# Substitutions in a minibinder against a YcaO domain-containing protein

The starting design was a helical minibinder of 74 residues, modelled against a YcaO domain-containing protein from Bacillota, with its third and fourth helices forming most of the interface.

Target sequence (possibly a single domain): MEDWQKIKIDGVAFIEKCVAEFNVGELVKTPYSKFKVKIFERQNGTFIGFTNLQIKDKDGCPYAGVGHGETIEKALEDTIRYFFEMLEKKDLLTPDDFECVDPYDF

Starting design: MSLEEIEEVFSRVIRDLDPEERRRIYRAVRNARSLRAVRKIFRFLARLVGSREEYEAARRGYYSLYVRVKRRLQ

Predicted starting complex, target first:
């Protein structure tokens, strides 16, 4: 466990470290020819990934792709695969079904 | 889904947080009056999920809360 992973401060629920950012090229289902994935290292030593590109449900409620792994690469792969599974569940995708997360929230 | 059911779904995601942090989250859920607040809650919870199953469960709670708040704003 790294020193930063041990930090405990009242009012701070968790700390994560952004350890990688990837561009993912994709032409067919998403509107921008690419999307980004950020990978974060958690205090427990595992990794979580999020897409910057979100999908909206029928009521406009946005959600991102997410993935987990014991390494950066496993978390990246899991994020992309799960996001594609989410896309496949949609009957028809148009650009209006997508929303990029605010850069400050990514 | 009722507000209590939503909180039960979220309780699993936040199970490892200190009791004070858990109470803050429950308060935020009960006091959410905007879609921005609902999205903020979910972005927070999504960082804590440990699996696809947990993420999917949290999404169902999030969707339910989103719709409840959206309806109130209309």
């Amino acid at each position: 466990m790294e020193d930063w992973q041990k930090i405990k401060i009242d009012g701070v629920a968790f700390i994560e470290k952004c350890v990688a950012e990837f561009n993912v090229g994709e032409l067919v289902k998403t509107p921008y020819s690419k999307f980004k994935v950020k990978i974060f290292e958690r205090q427990n030593g595992t990794f979580i990934g999020f897409t910057n590109l979100q999908i909206k449900d029928k009521d406009g409620c946005p959600y991102a792709g997410v993935g987990h792994g014991e390494t950066i690469e496993k978390a990246l792969e899991d994020t992309i695969r799960y996001f594609f599974e989410m896309l496949e569940k949609k009957d028809l995708l148009t650009p209006d079904d997508f929303e990029c997360v605010d850069p400050y929230d990514f | 889904m009722s507000l209590e059911e939503i909180e039960e779904v979220f309780s699993r995601v936040i199970r490892d947080l200190d009791p004070e942090e858990r109470r803050r989250i429950y308060r935020a859920v009960r006091n959410a009056r905007s879609l921005r607040a609902v999205r903020k809650i979910f972005r927070f919870l999504a960082r804590l999920v440990g699996s696809r199953e947990e993420y999917e469960a949290a999404r169902r709670g999030y969707y339910s809360l989103y719709v409840r708040v959206k309806r109130r704003l209309q």

Below, target residues are labelled as such; all others belong to the binder. On helix 3, F44, R47 and L48 surrounded target F14, and R47 paired with target E16. The backbone of V49, in the following loop, hydrogen-bonded to target R42 and H68. Helix 4 ran from R52, paired with target D78 and E85, to Y62, Y63 and Y66, which covered target residues D57 to P62.

All structures, and all judgements of whether binding rose, fell or held, were computed rather than measured. Each mutant was made from, and compared with, the best design so far, termed the baseline.

## 1. R52A/R59L/Y62R

R52A/R59L/Y62R ranked far worse than the starting design. Alanine could not reproduce the salt bridges of R52, and the ring that had rested on target C61 was gone from position 62. No reliable binding mode emerged, so the cause remained uncertain.

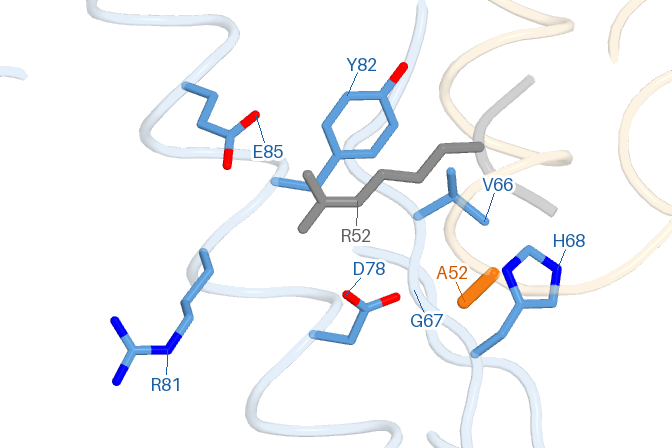
R52A laid onto the earlier pose near target D78, Y82 and E85, with the old side chain gray, the new one orange and target residues blue. Dashes in these pictures mark polar contacts in a single prediction; the text counts only contacts that most of the models share.

## 2. R24M/L48A/E56F

The predicted effect of R24M/L48A/E56F was negative. A48 no longer reached target F14, and F56 stayed against target Y82 but lacked the hydrogen bond made by glutamate. Either loss may have mattered more than the change to R24, which had only grazed target G11.

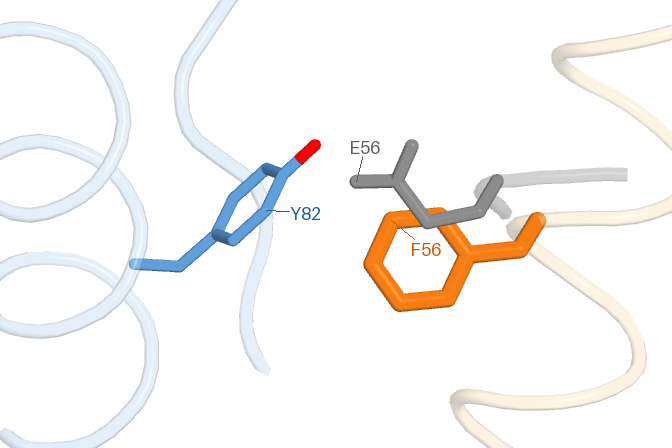
E56F beside target Y82.

## 3. V49N/R52S/E56V

V49N/R52S/E56V was expected to be a much weaker binder. It could not be placed on the target with confidence. Serine lacked the charge that had attracted target D78 and E85, and the valine side chain could not hydrogen-bond to target Y82, both plausible costs.

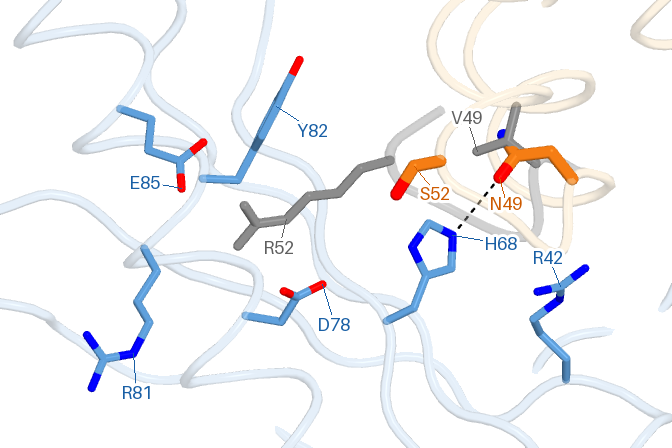
V49N and R52S with target R42, H68, D78 and E85.

## 4. E21S/E56V/R59N

E21S/E56V/R59N was predicted to impair binding. S21 remained on target A13, while V56 left target Y82 for target Y63. N59 added a hydrogen bond to the backbone of target P62, apparently too little compensation, as A46 also lost touch with target F50.

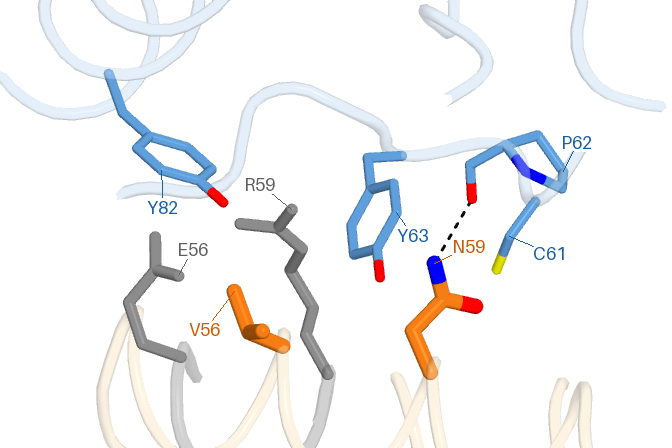
R59N and E56V with target P62, Y63 and Y82.

## 5. R43K/Y55Q/Y62V

With R43K/Y55Q/Y62V, the modelled interface deteriorated sharply. Lysine preserved the charge that had faced target D105, but the aromatic rings that had met target V66 and C61 were removed. Without a dependable model of the complex, their contributions could not be traced.

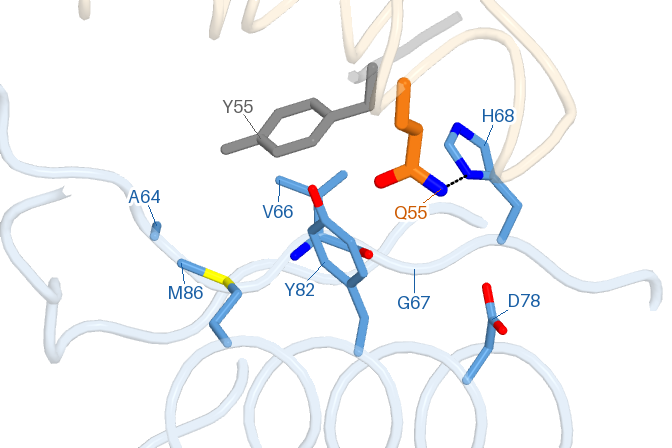
Y55Q near target A64, V66, Y82 and M86.

## 6. S51L/E56Y/Y66F

S51L/E56Y/Y66F ranked far below the baseline, and its placement was unresolved. Phenylalanine lacked the hydroxyl with which Y66 had presumably bonded to the backbone of target G60. Added bulk near target H68 and Y82, from L51 and Y56, may also have interfered.

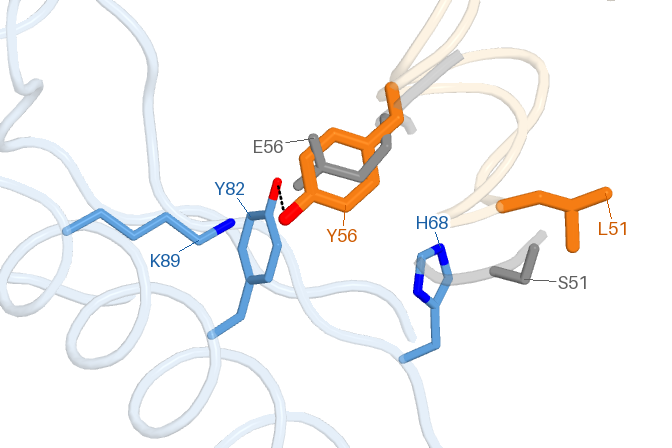
E56Y and S51L near target H68 and Y82.

## 7. V49Q/R59V/Y66A

V49Q/R59V/Y66A had a strongly negative predicted effect. No convincing arrangement of the complex was found. Y66 had lain across target G60, C61 and P62, a surface that alanine was probably too small to cover, although the other substitutions could have contributed.

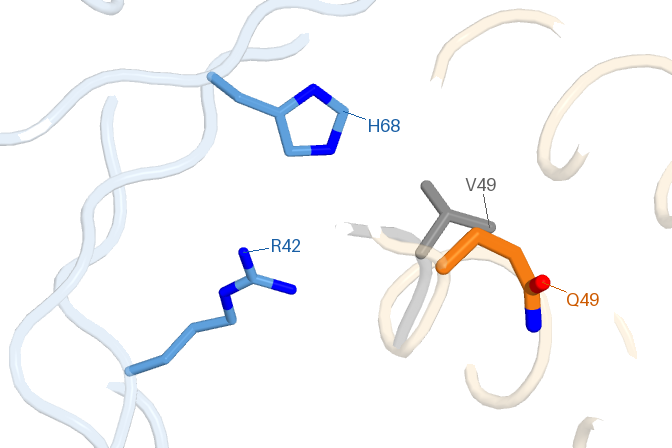
V49Q beside target R42 and H68.

## 8. R24Q/R59M

R24Q/R59M was expected to be a weaker binder. Q24 gained a hydrogen bond to the backbone of target G11, and M59 stayed against target Y63, so the local contacts did not explain the decline. Elsewhere, L17, Y55 and E56 lost their packing with target A13, M86 and Y82, respectively.

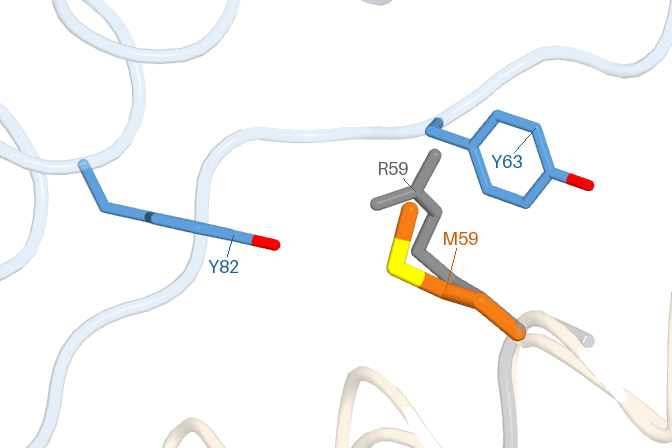
R59M with target Y63 and Y82.

## 9. L48Y/Y62I/Y66L

L48Y/Y62I/Y66L was predicted to impair binding severely. Y48 exchanged contact with target F14 for a backbone hydrogen bond to target R42. I62 and L66 lost the hydrogen bonds to the backbone of target P62 and G60, and L66 reached only target C61. This suggested that the stretch suited broad rings bearing a hydrogen-bond donor better than branched aliphatic groups.

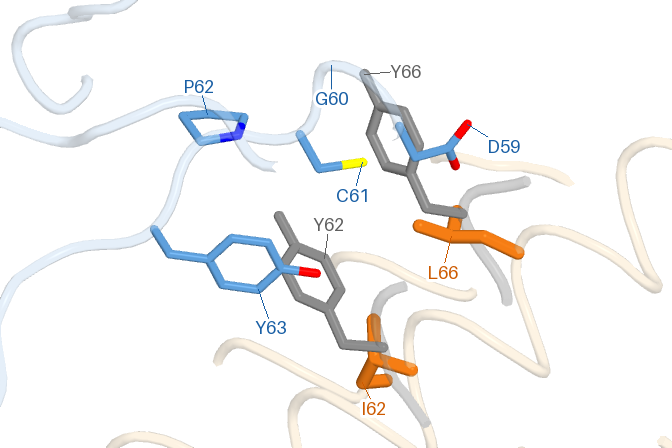
Y66L and Y62I along target D59 to Y63.

## 10. V49S/Y66W

V49S/Y66W was predicted to improve binding and became the baseline. S49 kept the backbone hydrogen bonds to target R42 and H68, and its small polar side chain also bonded to that histidine. W66 still covered target G60 to P62, but its hydrogen bond moved to the backbone of target D59. Either the serine hydroxyl or the broader indole ring could have supplied the gain.

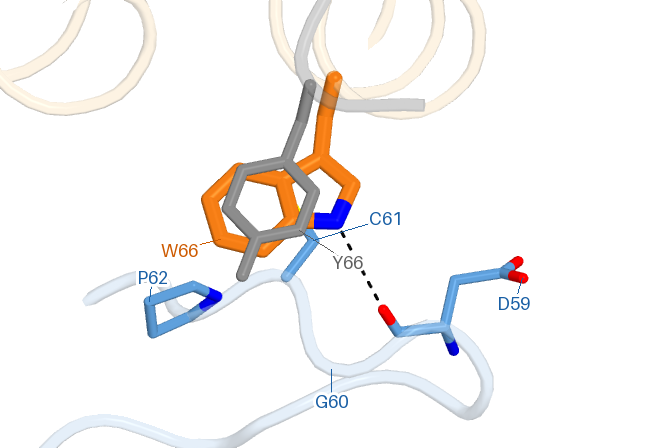
Y66W against target D59, G60, C61 and P62.

## 11. S49D/R52L/W66H

S49D/R52L/W66H ranked far worse than the new baseline. Its position on the target was left uncertain. Possible causes included the acid introduced near target H68, the charge removed opposite target D78 and E85, and the smaller ring at position 66.

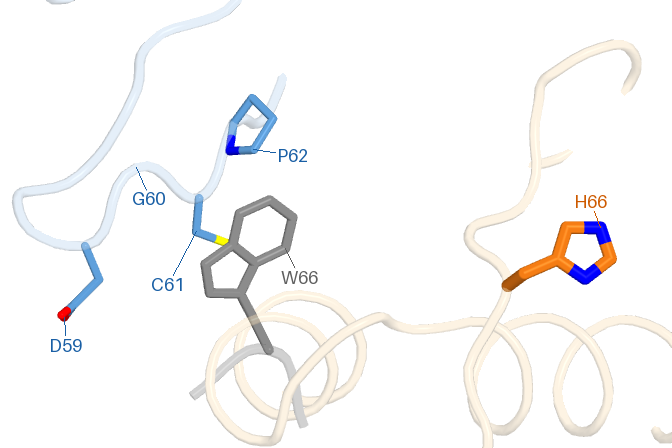
W66H laid onto the earlier pose beside target D59 to P62.

## 12. E21H/L48N/Y63R

The predicted effect of E21H/L48N/Y63R was positive, and all three substitutions were carried forward. Where Y63 had offered packing and a hydrogen bond, R63 formed salt bridges with target D57 and D59. A cation plausibly suited this acidic patch despite the nearby target K58. H21 added a hydrogen bond to the backbone of target G11, and N48 maintained contact with target F14. No single substitution could be credited.

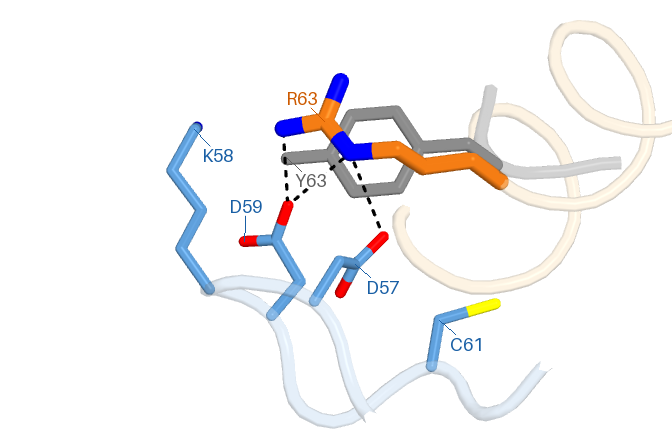
Y63R with target D57, K58 and D59.

## 13. R47D/S49L/Y55W

R47D/S49L/Y55W was expected to bind much more weakly. R47 had lain against target F14, F40 and F50 while pairing with target E16. Of those rings, D47 reached only target F14, and it brought a negative charge close to the glutamate, probably causing repulsion. L49 lost the side-chain bond to target H68, and W55 bonded to target Y82 instead of the backbone of target A64.

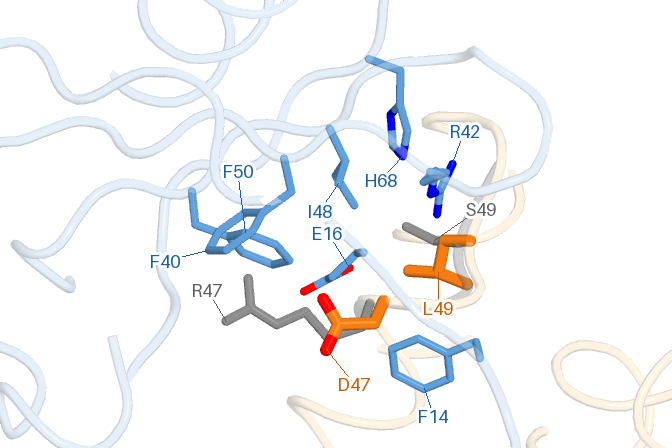
R47D and S49L with target F14, E16, R42, F50 and H68.

## 14. S51N/E56K/K70H

The modelled interface deteriorated greatly with S51N/E56K/K70H. N51 lost the backbone hydrogen bond that S51 made to target H68 in the baseline, while K56 remained against target Y82. H70 disengaged from the backbone of target D59, and W66 lost its bond there too, suggesting that both ends of helix 4 had loosened.

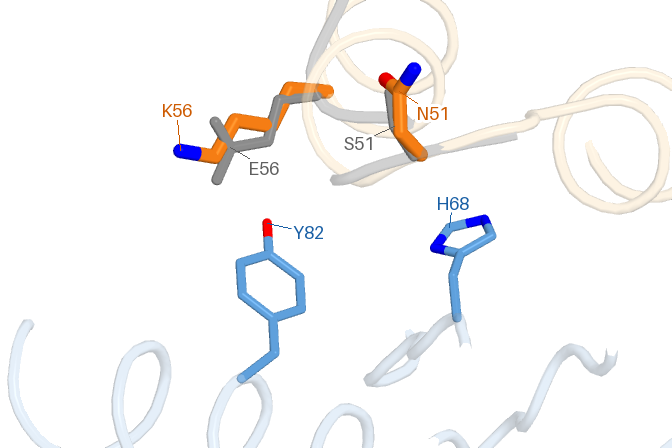
E56K and S51N beside target Y82 and H68.

## 15. N48Y/S49N/S51L

N48Y/S49N/S51L ranked worse. Y48 stayed on target F14 and made a backbone hydrogen bond to target R42, but N49 and L51 only brushed the target, giving up the bonds to target H68. The larger side chains may have kept the loop from approaching closely.

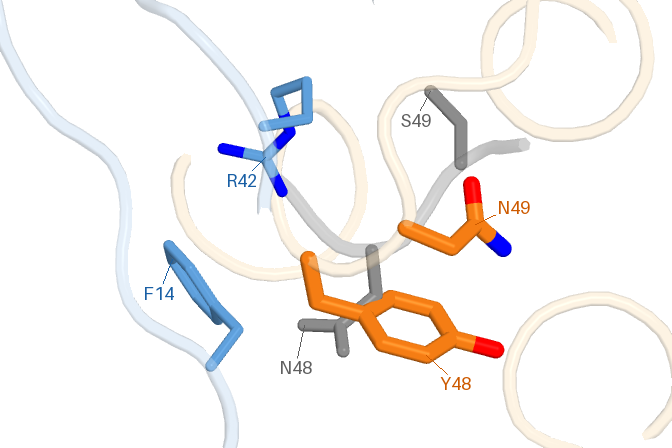
S49N and N48Y near target F14 and R42, with the old binder laid onto the new pose.

## 16. R43G/Y55L

The predicted effect of R43G/Y55L was about neutral, and the baseline was retained. G43 lost the salt bridge to target D105. L55 lost the hydrogen bond to the backbone of target A64 but still sat against target V66 and Y82. Those polar contacts thus appeared dispensable in this combination.

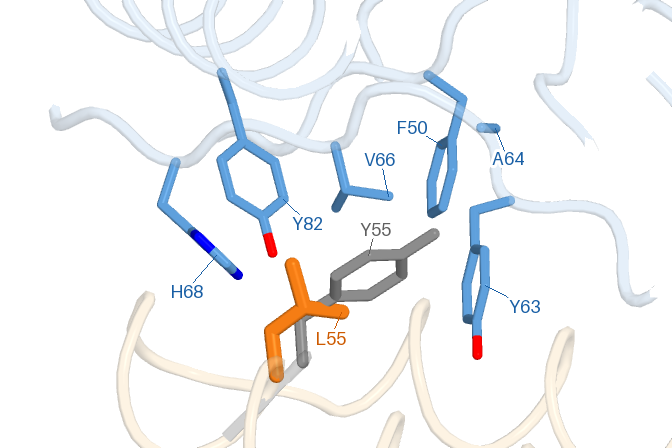
Y55L among target A64, V66 and Y82.

## 17. R39V/R52M

R39V/R52M was predicted to impair binding. R39 had touched target P62 and paired with target E99, whereas V39 made no lasting contact. M52 lay against target V66 and Y82 without the salt bridges to target D78 and E85. Nonpolar contact apparently did not make up for the lost charge pairing.

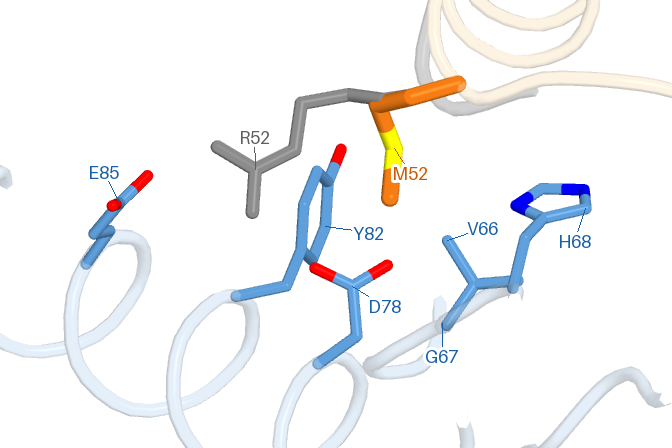
R52M with target V66, D78, Y82 and E85.

## 18. H21N/R47Y/E56V

H21N/R47Y/E56V was expected to be a weaker binder. Y47 kept target F14 and reached target R42 and I48, but lost target F40 and F50 and the salt bridge to target E16. V56 scarcely met target Y82. These losses seemed to outweigh new hydrogen bonds, including that of N21 to the backbone of target A13.

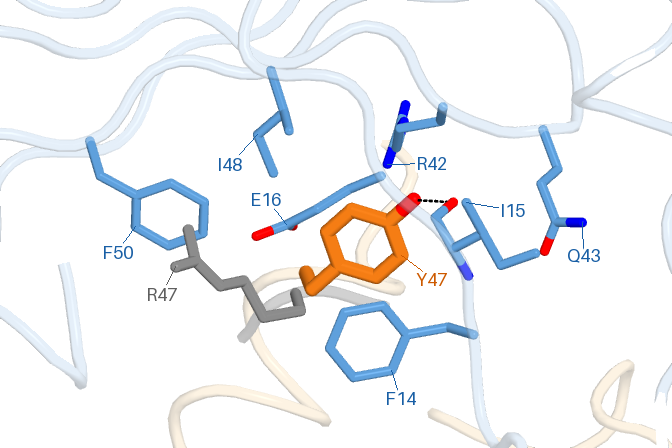
R47Y among target F14, E16, R42 and I48.

## 19. R12L/E20K/R39K

R12L/E20K/R39K ranked better and was adopted. Like the arginine before it, K39 touched target P62 and paired with target E99. L12 made no persistent target contact, K20 only skimmed target D10, and H21 lost its hydrogen bond to target G11. The contacts did not explain the gain, although reversing the charge at position 20 may have helped near an acidic residue.

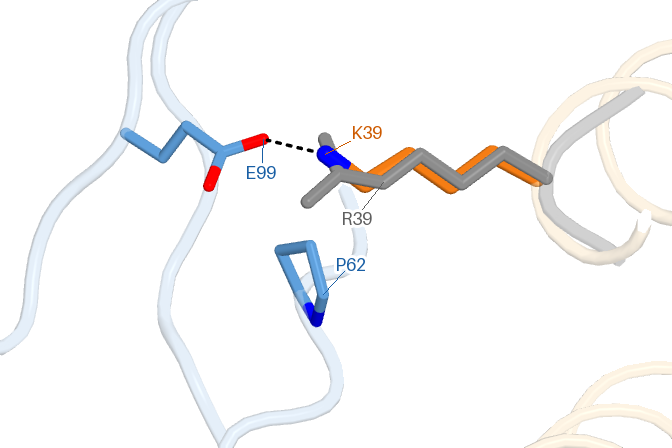
R39K beside target P62 and E99.

## The final design

Mutant 19 was the best design overall. It carried R12L/E20K/E21H/R39K/L48N/V49S/Y63R/Y66W, ranked far better than the starting design, and had a confidently predicted interface.

Final design: MSLEEIEEVFSLVIRDLDPKHRRRIYRAVRNARSLRAVKKIFRFLARNSGSREEYEAARRGYRSLWVRVKRRLQ

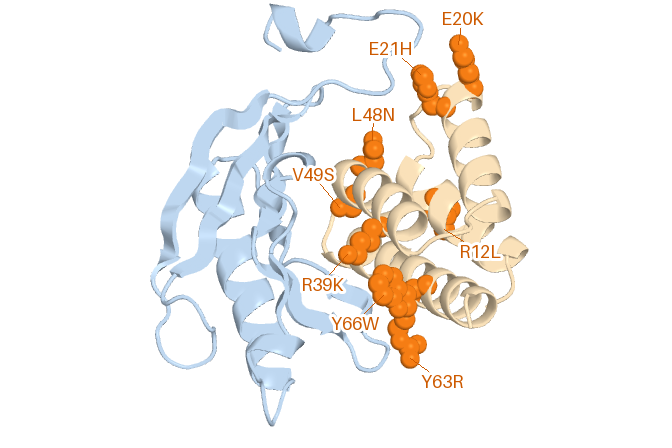
The whole final complex, with the target pale blue, the binder pale orange and side chains that differ from the start as orange spheres.

## What the predictions favored

Because substitutions were always combined, preferences at single positions were inferred. The predictions favored positive side chains opposite the target's acids: K39 at target E99, R47 at target E16, R52 at target E85, and R63 at target D57 and D59. Arginine seemed especially suited to position 47, where its long side chain also met target F14, F40 and F50, flanked by F44 and A46. Every mutant that replaced R47 or R52 ranked worse.

Along target D59 to P62, the predictions favored large rings able to donate hydrogen bonds, Y62 and W66, with K70 also bonding to the target backbone. In the loop facing target R42 and H68, they favored the small, polar S49 and S51. E56 and R59, beside target Y82 and Y63, were never replaced without a decline, whereas glycine at position 43 and leucine at position 55 were tolerated together.

The changes to avoid, by these predictions, were an acid facing target E16, loss of the positive charge at position 52, larger residues at positions 49 and 51, and smaller or non-aromatic side chains at positions 62 and 66.